Scientist: The target is the bacterial L(+)-tartrate dehydratase subunit alpha: MFADIGEELHIEGSLEQAVNEGVRLAYTEGYLRKSVLDPITRKNTLDNTPAVLHIRFVPGDKLLLTVVPKGFGSENMSRLVMLSPSAGLPGILDTIVSTVVSAGASACPPVVVGVGIGGTMETAALLAKRQLLRPLGEPAERSDLAEIEREALERINQTGIGPMGLGGITTALAVHIGALPTHIAGLPVAVNLQCHACRHASEEI

The starting nanobody is: QLQLVESGGGLVQAGGSMRLSCAASRNIESFLAGWHRQAPGKQRELVAKIYYDAIDYADSVKGRFTISRDNTKNTVYLQMNSLKVEDTAVYYCAAYDYDEKRTYWGQGTQVTVSS

Here is the predicted structure of the unmutated complex.
Amino acid sequence: MFADIGEELHIEGSLEQAVNEGVRLAYTEGYLRKSVLDPITRKNTLDNTPAVLHIRFVPGDKLLLTVVPKGFGSENMSRLVMLSPSAGLPGILDTIVSTVVSAGASACPPVVVGVGIGGTMETAALLAKRQLLRPLGEPAERSDLAEIEREALERINQTGIGPMGLGGITTALAVHIGALPTHIAGLPVAVNLQCHACRHASEEI
Amino acid sequence: QLQLVESGGGLVQAGGSMRLSCAASRNIESFLAGWHRQAPGKQRELVAKIYYDAIDYADSVKGRFTISRDNTKNTVYLQMNSLKVEDTAVYYCAAYDYDEKRTYWGQGTQVTVSS
């Protein structure tokens, strides 16, 4: 879940508690699968909490909540690579294509490919996931990123000479790339995959 | 130019194993490489693909076939275990060059699985 919080907004009480209560009620009262557990003990939480909540502050006085239900078939195929800066654009493209090839049928094709370039390990990973919110058919606003998106998508779909004629092969509908300024010594690249059938919903308050 | 030469095909009994080799005339480390097969009267289909360390298989061969490569020998391999009669086909090596946007094909090697 993403929360874009207006800097002028006043929230009474705990946003995190309200979000977790909403998730608990939705999954419990909807008789939905209880799929959250302790990573070591494997004890189920029985209510799908705590929710994964990502917060950023934005100008204004509004709260935008975006709910992103995501299956772990595609999440498990996500990849983060800390490239050397010398890897450059070729290394970025190779990382994107390799991630899609390795995902195969496990990502539930056709997929949307979210990519975060730069920042830090954690901000690149978050950025990649945020790119999945962009509507299909909308290129990056930066023309250099939009060109990389087209090249990556072409390369993924060119795997159809080898892989696309093969059955069980992942087809990508779009590649959505975001970038952050990064340290001169680093080149983080995160790739997050989403099945085309997955939905997100937003509500402004 | 790139030449691909398959070897290792032949006759094998069902349940047997066979290893195919594809020798490339130059380095193909950065290429999308794969194995395809064509049974009589059928369309050519992918069996396996490899790109750097990323590997995928057709569902019909998962768990039985293994693609690998040796970049020092410019060679791609297909290890085929637990062979079935339906695996009988001509097997083709392919390599796609992302820089040239061109696919290179080998001439194929026959694999025949007898019952």

Colleague: Every structure and binding outcome here is a computational prediction, and none comes from an assay.

Scientist: Hypothetically, would Y to S at position 51, numbering sequentially along the nanobody, make binding worse or better?

Colleague: Worse, by prediction, so the start remains the current lead. In CDR2, Y51 hydrogen-bonds to target D94 and rests against helix residues D94, V97 and S98. Serine yields no reliable pose, probably because it cannot cover that patch.

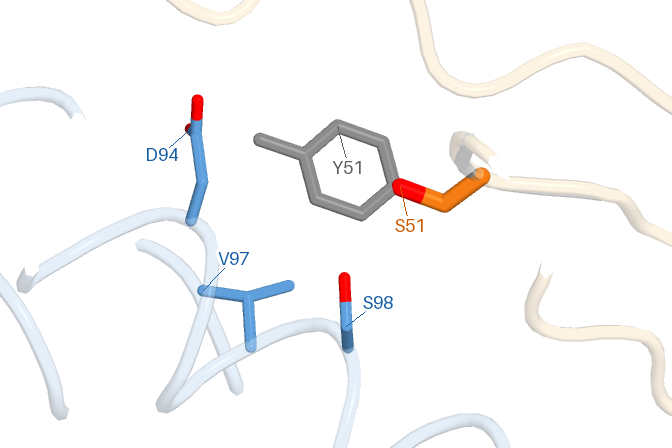
Y to S at position 51, overlaid on the earlier pose, with the old side chain gray, the new one orange and target D94, V97 and S98 blue. In every panel, a dashed line is a polar contact in that particular model; the discussion ignores those that don't recur across predictions.

Scientist: Is the variant with Y to F at position 51 going to bind worse?

Colleague: No, about equally in the predictions, so Y51 stays. Phenylalanine loses the hydrogen bond but touches the same three target residues, suggesting that the ring matters more than the hydroxyl.

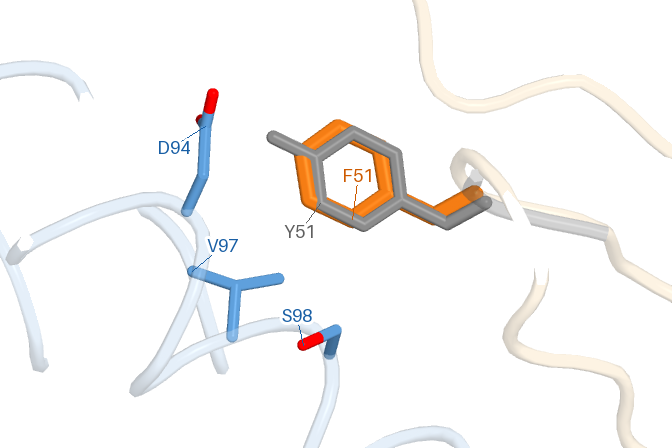
Y to F at position 51, beside target D94, V97 and S98.

Scientist: T to I at position 103: keep or toss?

Colleague: Toss; predicted binding worsens. T103, in CDR3, has no consistent target contact and the variant cannot be placed confidently, so the contacts don't explain the loss.

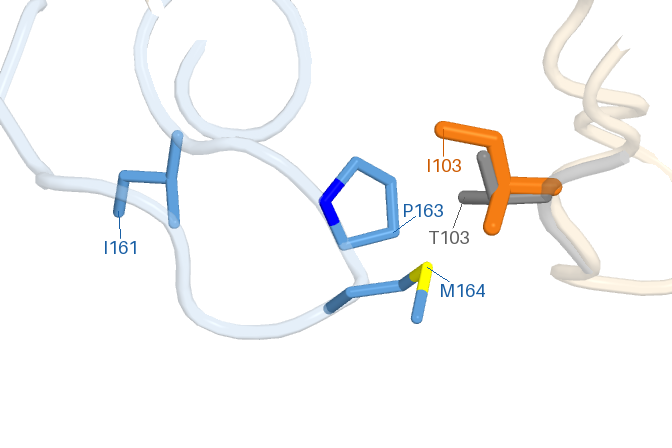
T to I at position 103, with target I161, P163 and M164.

Scientist: Does Y to R at position 52 give a stronger or weaker binder than the current lead?

Colleague: Stronger, as modelled, and it becomes the current lead. This CDR2 residue trades a hydrogen bond and packing with target D94 for a salt bridge, so pairing opposite charges plausibly helps.

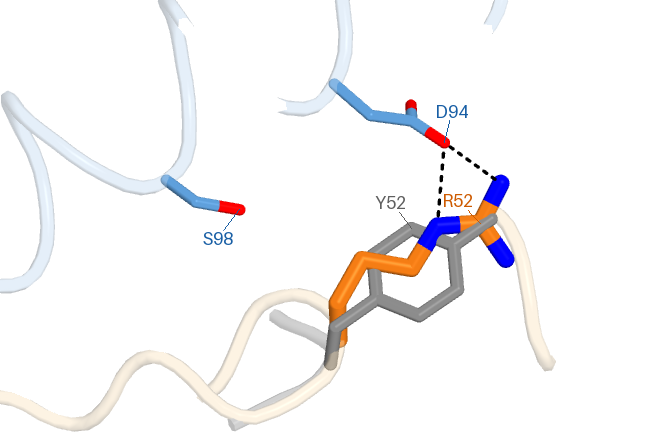
Y to R at position 52, near target D94 and S98.

Scientist: Choose one label for Y to R at position 98: beneficial, detrimental or neutral.

Colleague: Detrimental, with a large predicted loss, so Y98 stays. This CDR3 tyrosine lies against target R155 and Q158 and hydrogen-bonds to the R155 backbone. Arginine gives no dependable pose, perhaps because it removes the ring and brings two positive charges together.

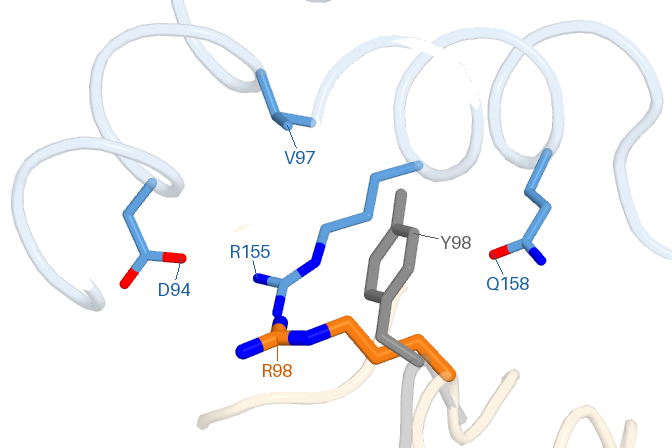
Y to R at position 98, with target D94, V97, R155 and Q158.

Scientist: Does D to L at position 56 reduce the binder's hold on the target?

Colleague: Yes, the expected hold is reduced, and the mutation is dropped. D56, in CDR2, only grazes target V101 and G104, and leucine leaves the pose uncertain. Such faint contacts offer no clear explanation.

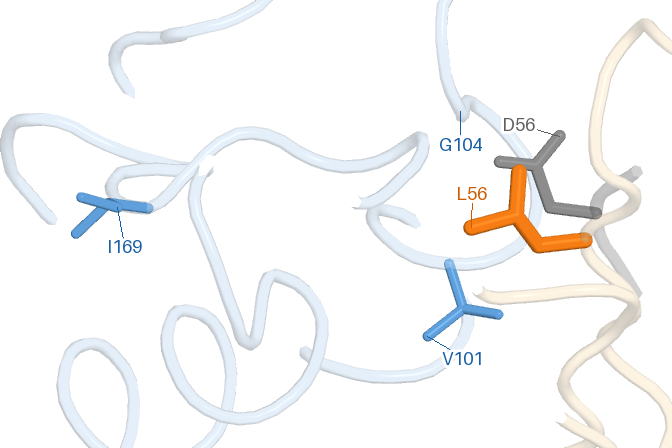
D to L at position 56, with target V101, G104 and I169.

Scientist: With R52 now in the binder, would Y to F at position 51 make binding worse or better?

Colleague: Better, the predictions say, making this the current lead. The ring again covers target D94, V97 and S98 without the hydrogen bond. Elsewhere, binder K49 gains contact with target T159 and binder K101 forms a salt bridge with target E151, while binder Y98 loses its backbone hydrogen bond. The same mutation was neutral earlier, so its value apparently depends on its neighbour.

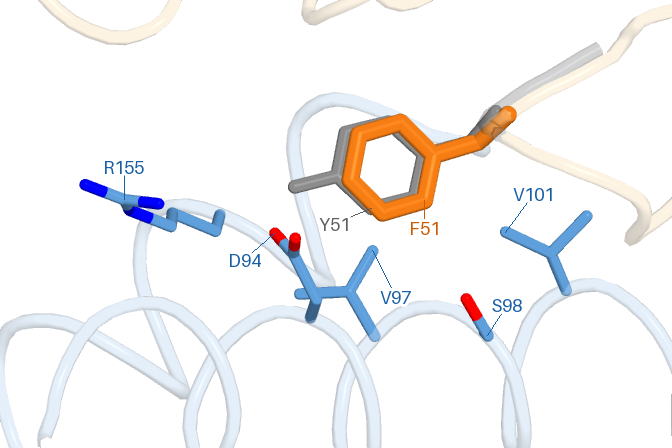
Y to F at position 51, with target D94, V97, S98, V101 and R155.

Scientist: Is the variant with Y to V at position 96 going to bind worse?

Colleague: No, it is predicted to bind better and takes over as the current lead. In CDR3, tyrosine touched target Q158, whereas valine meets the hydrophobic target loop residue I161. The pose shifts: binder Y98 reaches target V97 and regains its bond to the R155 backbone, and binder D99 forms a salt bridge with R155. The smaller side chain may allow this reseating.

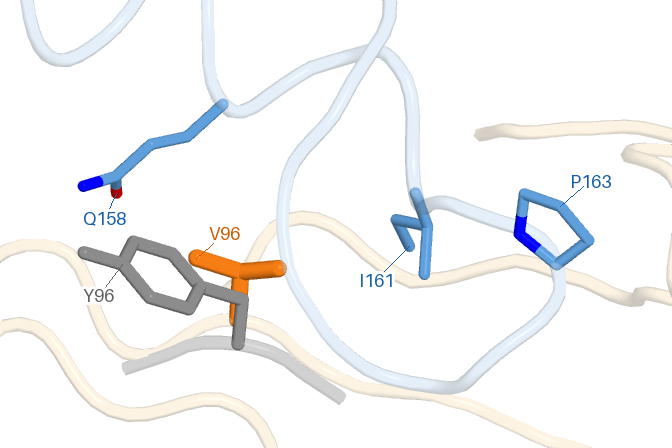
Y to V at position 96, with target Q158, I161 and P163.

Scientist: R back to Y at position 52: keep or toss?

Colleague: Either. Computed binding is about unchanged, so R52 stays. Tyrosine replaces the salt bridge to target D94 with a hydrogen bond and packing. With F51 and V96 in the binder, both arrangements seem to serve.

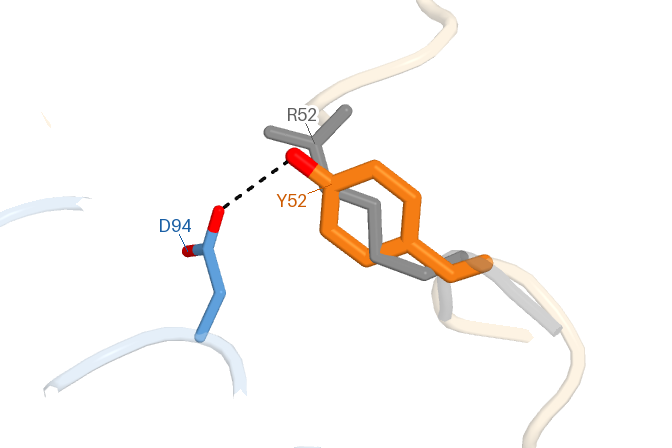
R to Y at position 52, beside target D94.

Scientist: Does A to R at position 54 give a stronger or weaker binder than the current lead?

Colleague: Far weaker, by prediction, so alanine stays. A54, in CDR2, nestles against S98, V101 and S102 on the target helix. Arginine has no convincing pose, probably for lack of room.

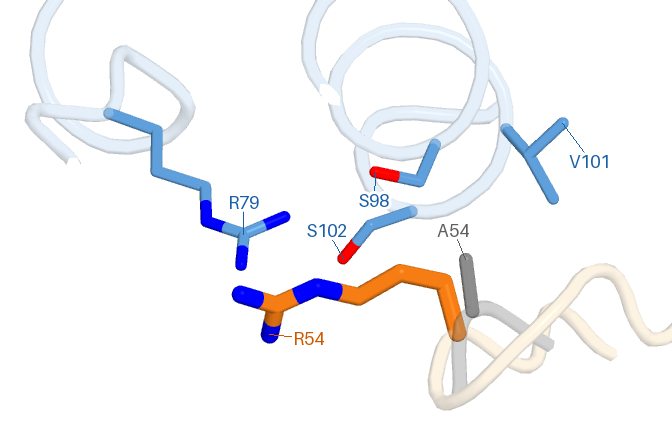
A to R at position 54, with target R79, S98, V101 and S102.

Scientist: Is D to E at position 99 beneficial, detrimental or neutral?

Colleague: Neutral, as computed, and D99 is retained. Both acids form a salt bridge from CDR3 to target R155, whose flexible side chain may accommodate the extra length.

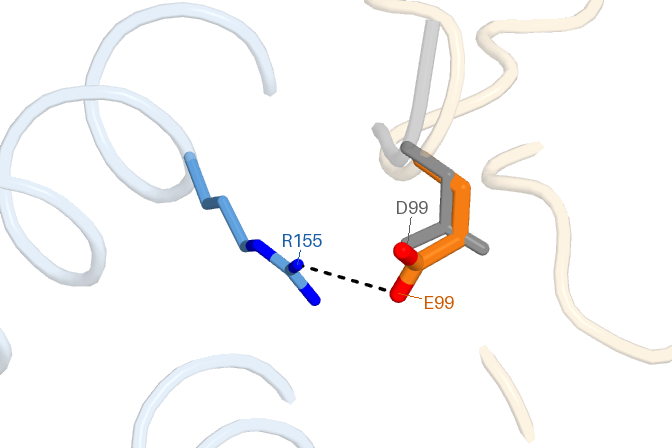
D to E at position 99, beside target R155.

Scientist: Does T to V at position 103 reduce the binder's hold?

Colleague: No, the predicted hold is about the same, so T103 stays. In the current lead, threonine just brushes target G165. With valine the pose shifts, the new side chain touches target I161, M164, G165 and L166, and binder W105 meets L166. More contacts need not mean better binding. They also don't explain why the similar isoleucine fared worse, though that was in an earlier design.

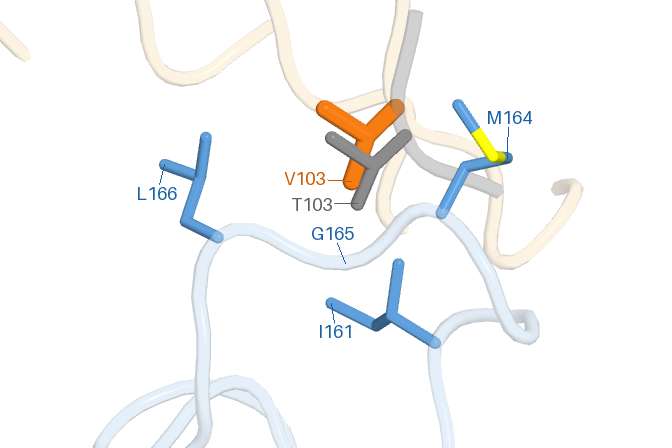
T to V at position 103, with target I161, M164, G165 and L166.

Scientist: Hypothetically, would I to V at position 55 make binding worse or better?

Colleague: Neither, in this round's prediction, and I55 remains. Both side chains only skim target V101 and S102 from CDR2, so trimming one carbon probably changes little.

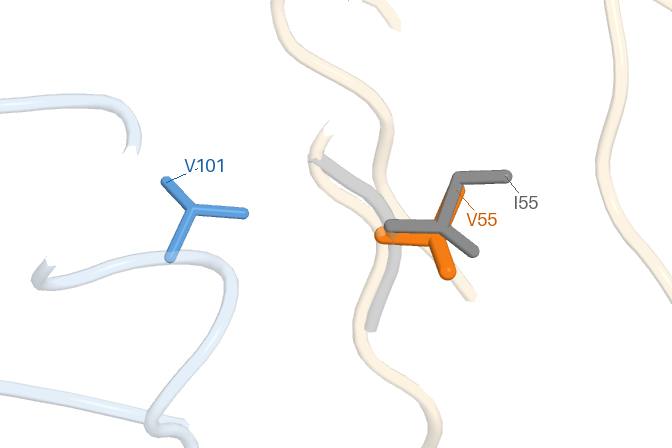
I to V at position 55, near target V101.

Scientist: Is the variant with Y to D at position 98 going to bind worse?

Colleague: Yes, far worse as modelled, so it is discarded. Y98 leans on target V97 and R155 and bonds to the R155 backbone, while aspartate gives no trustworthy pose. Both charges fare badly here, which points to losing the tyrosine's packing and hydrogen bond as the shared problem.

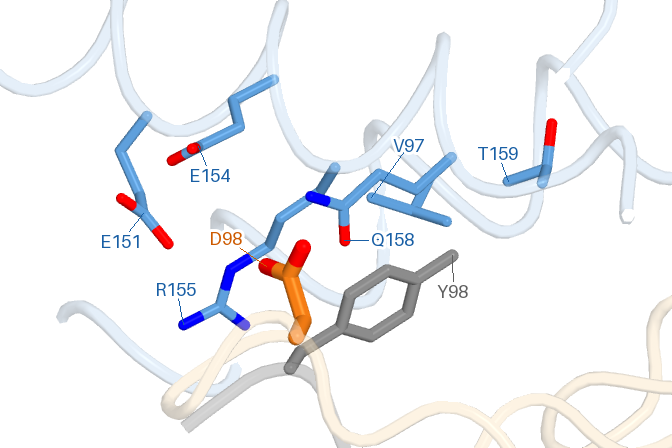
Y to D at position 98, overlaid on the earlier pose, with target residues including V97, E154, R155 and Q158.

Scientist: F to N at position 51: keep or toss?

Colleague: Toss; predicted binding worsens sharply. F51 spans target D94, V97 and S98, and the asparagine variant cannot be reliably placed. As with serine, a small polar side chain seems a poor substitute for the ring.

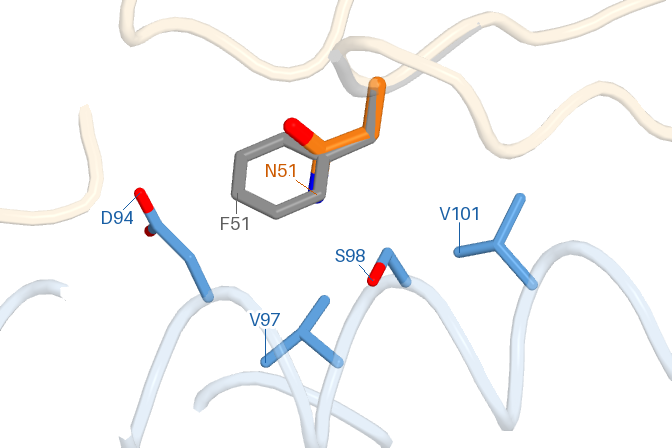
F to N at position 51, overlaid on the earlier pose, with target D94, V97, S98 and V101.

Scientist: Which design is best overall?

Colleague: The one from round eight, combining Y to F at position 51, Y to R at position 52 and Y to V at position 96. It is predicted to bind far better than the start, with moderate confidence in its interface.

Its sequence is: QLQLVESGGGLVQAGGSMRLSCAASRNIESFLAGWHRQAPGKQRELVAKIFRDAIDYADSVKGRFTISRDNTKNTVYLQMNSLKVEDTAVYYCAAVDYDEKRTYWGQGTQVTVSS

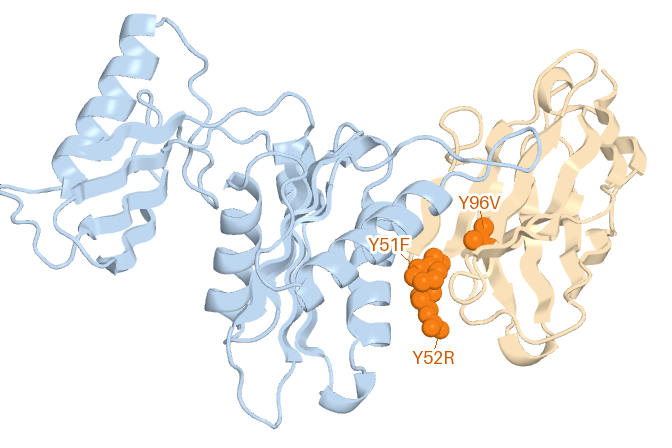
The whole final complex, with the target pale blue, the binder pale orange and the side chains that differ from the start as orange spheres.

Scientist: What does this target want from a binder?

Colleague: Against the target helix spanning D94 to S102, the predictions favor an aromatic ring at binder position 51, a small residue like alanine at 54, and a partner for D94 at 52, where arginine and tyrosine end up comparable.

Around target R155, they favor tyrosine at binder position 98 and either acid at 99, with binder K101 pairing with target E151 and E154. At target I161, they favor a compact hydrophobic valine at binder position 96. Binder L32, H36, A94 and W105 also contact I161, though no mutation tests them or K101.

They weigh against small polar residues at binder position 51, arginine at 54, either charge at 98 and, in the designs where they appear, leucine at 56 and isoleucine at 103.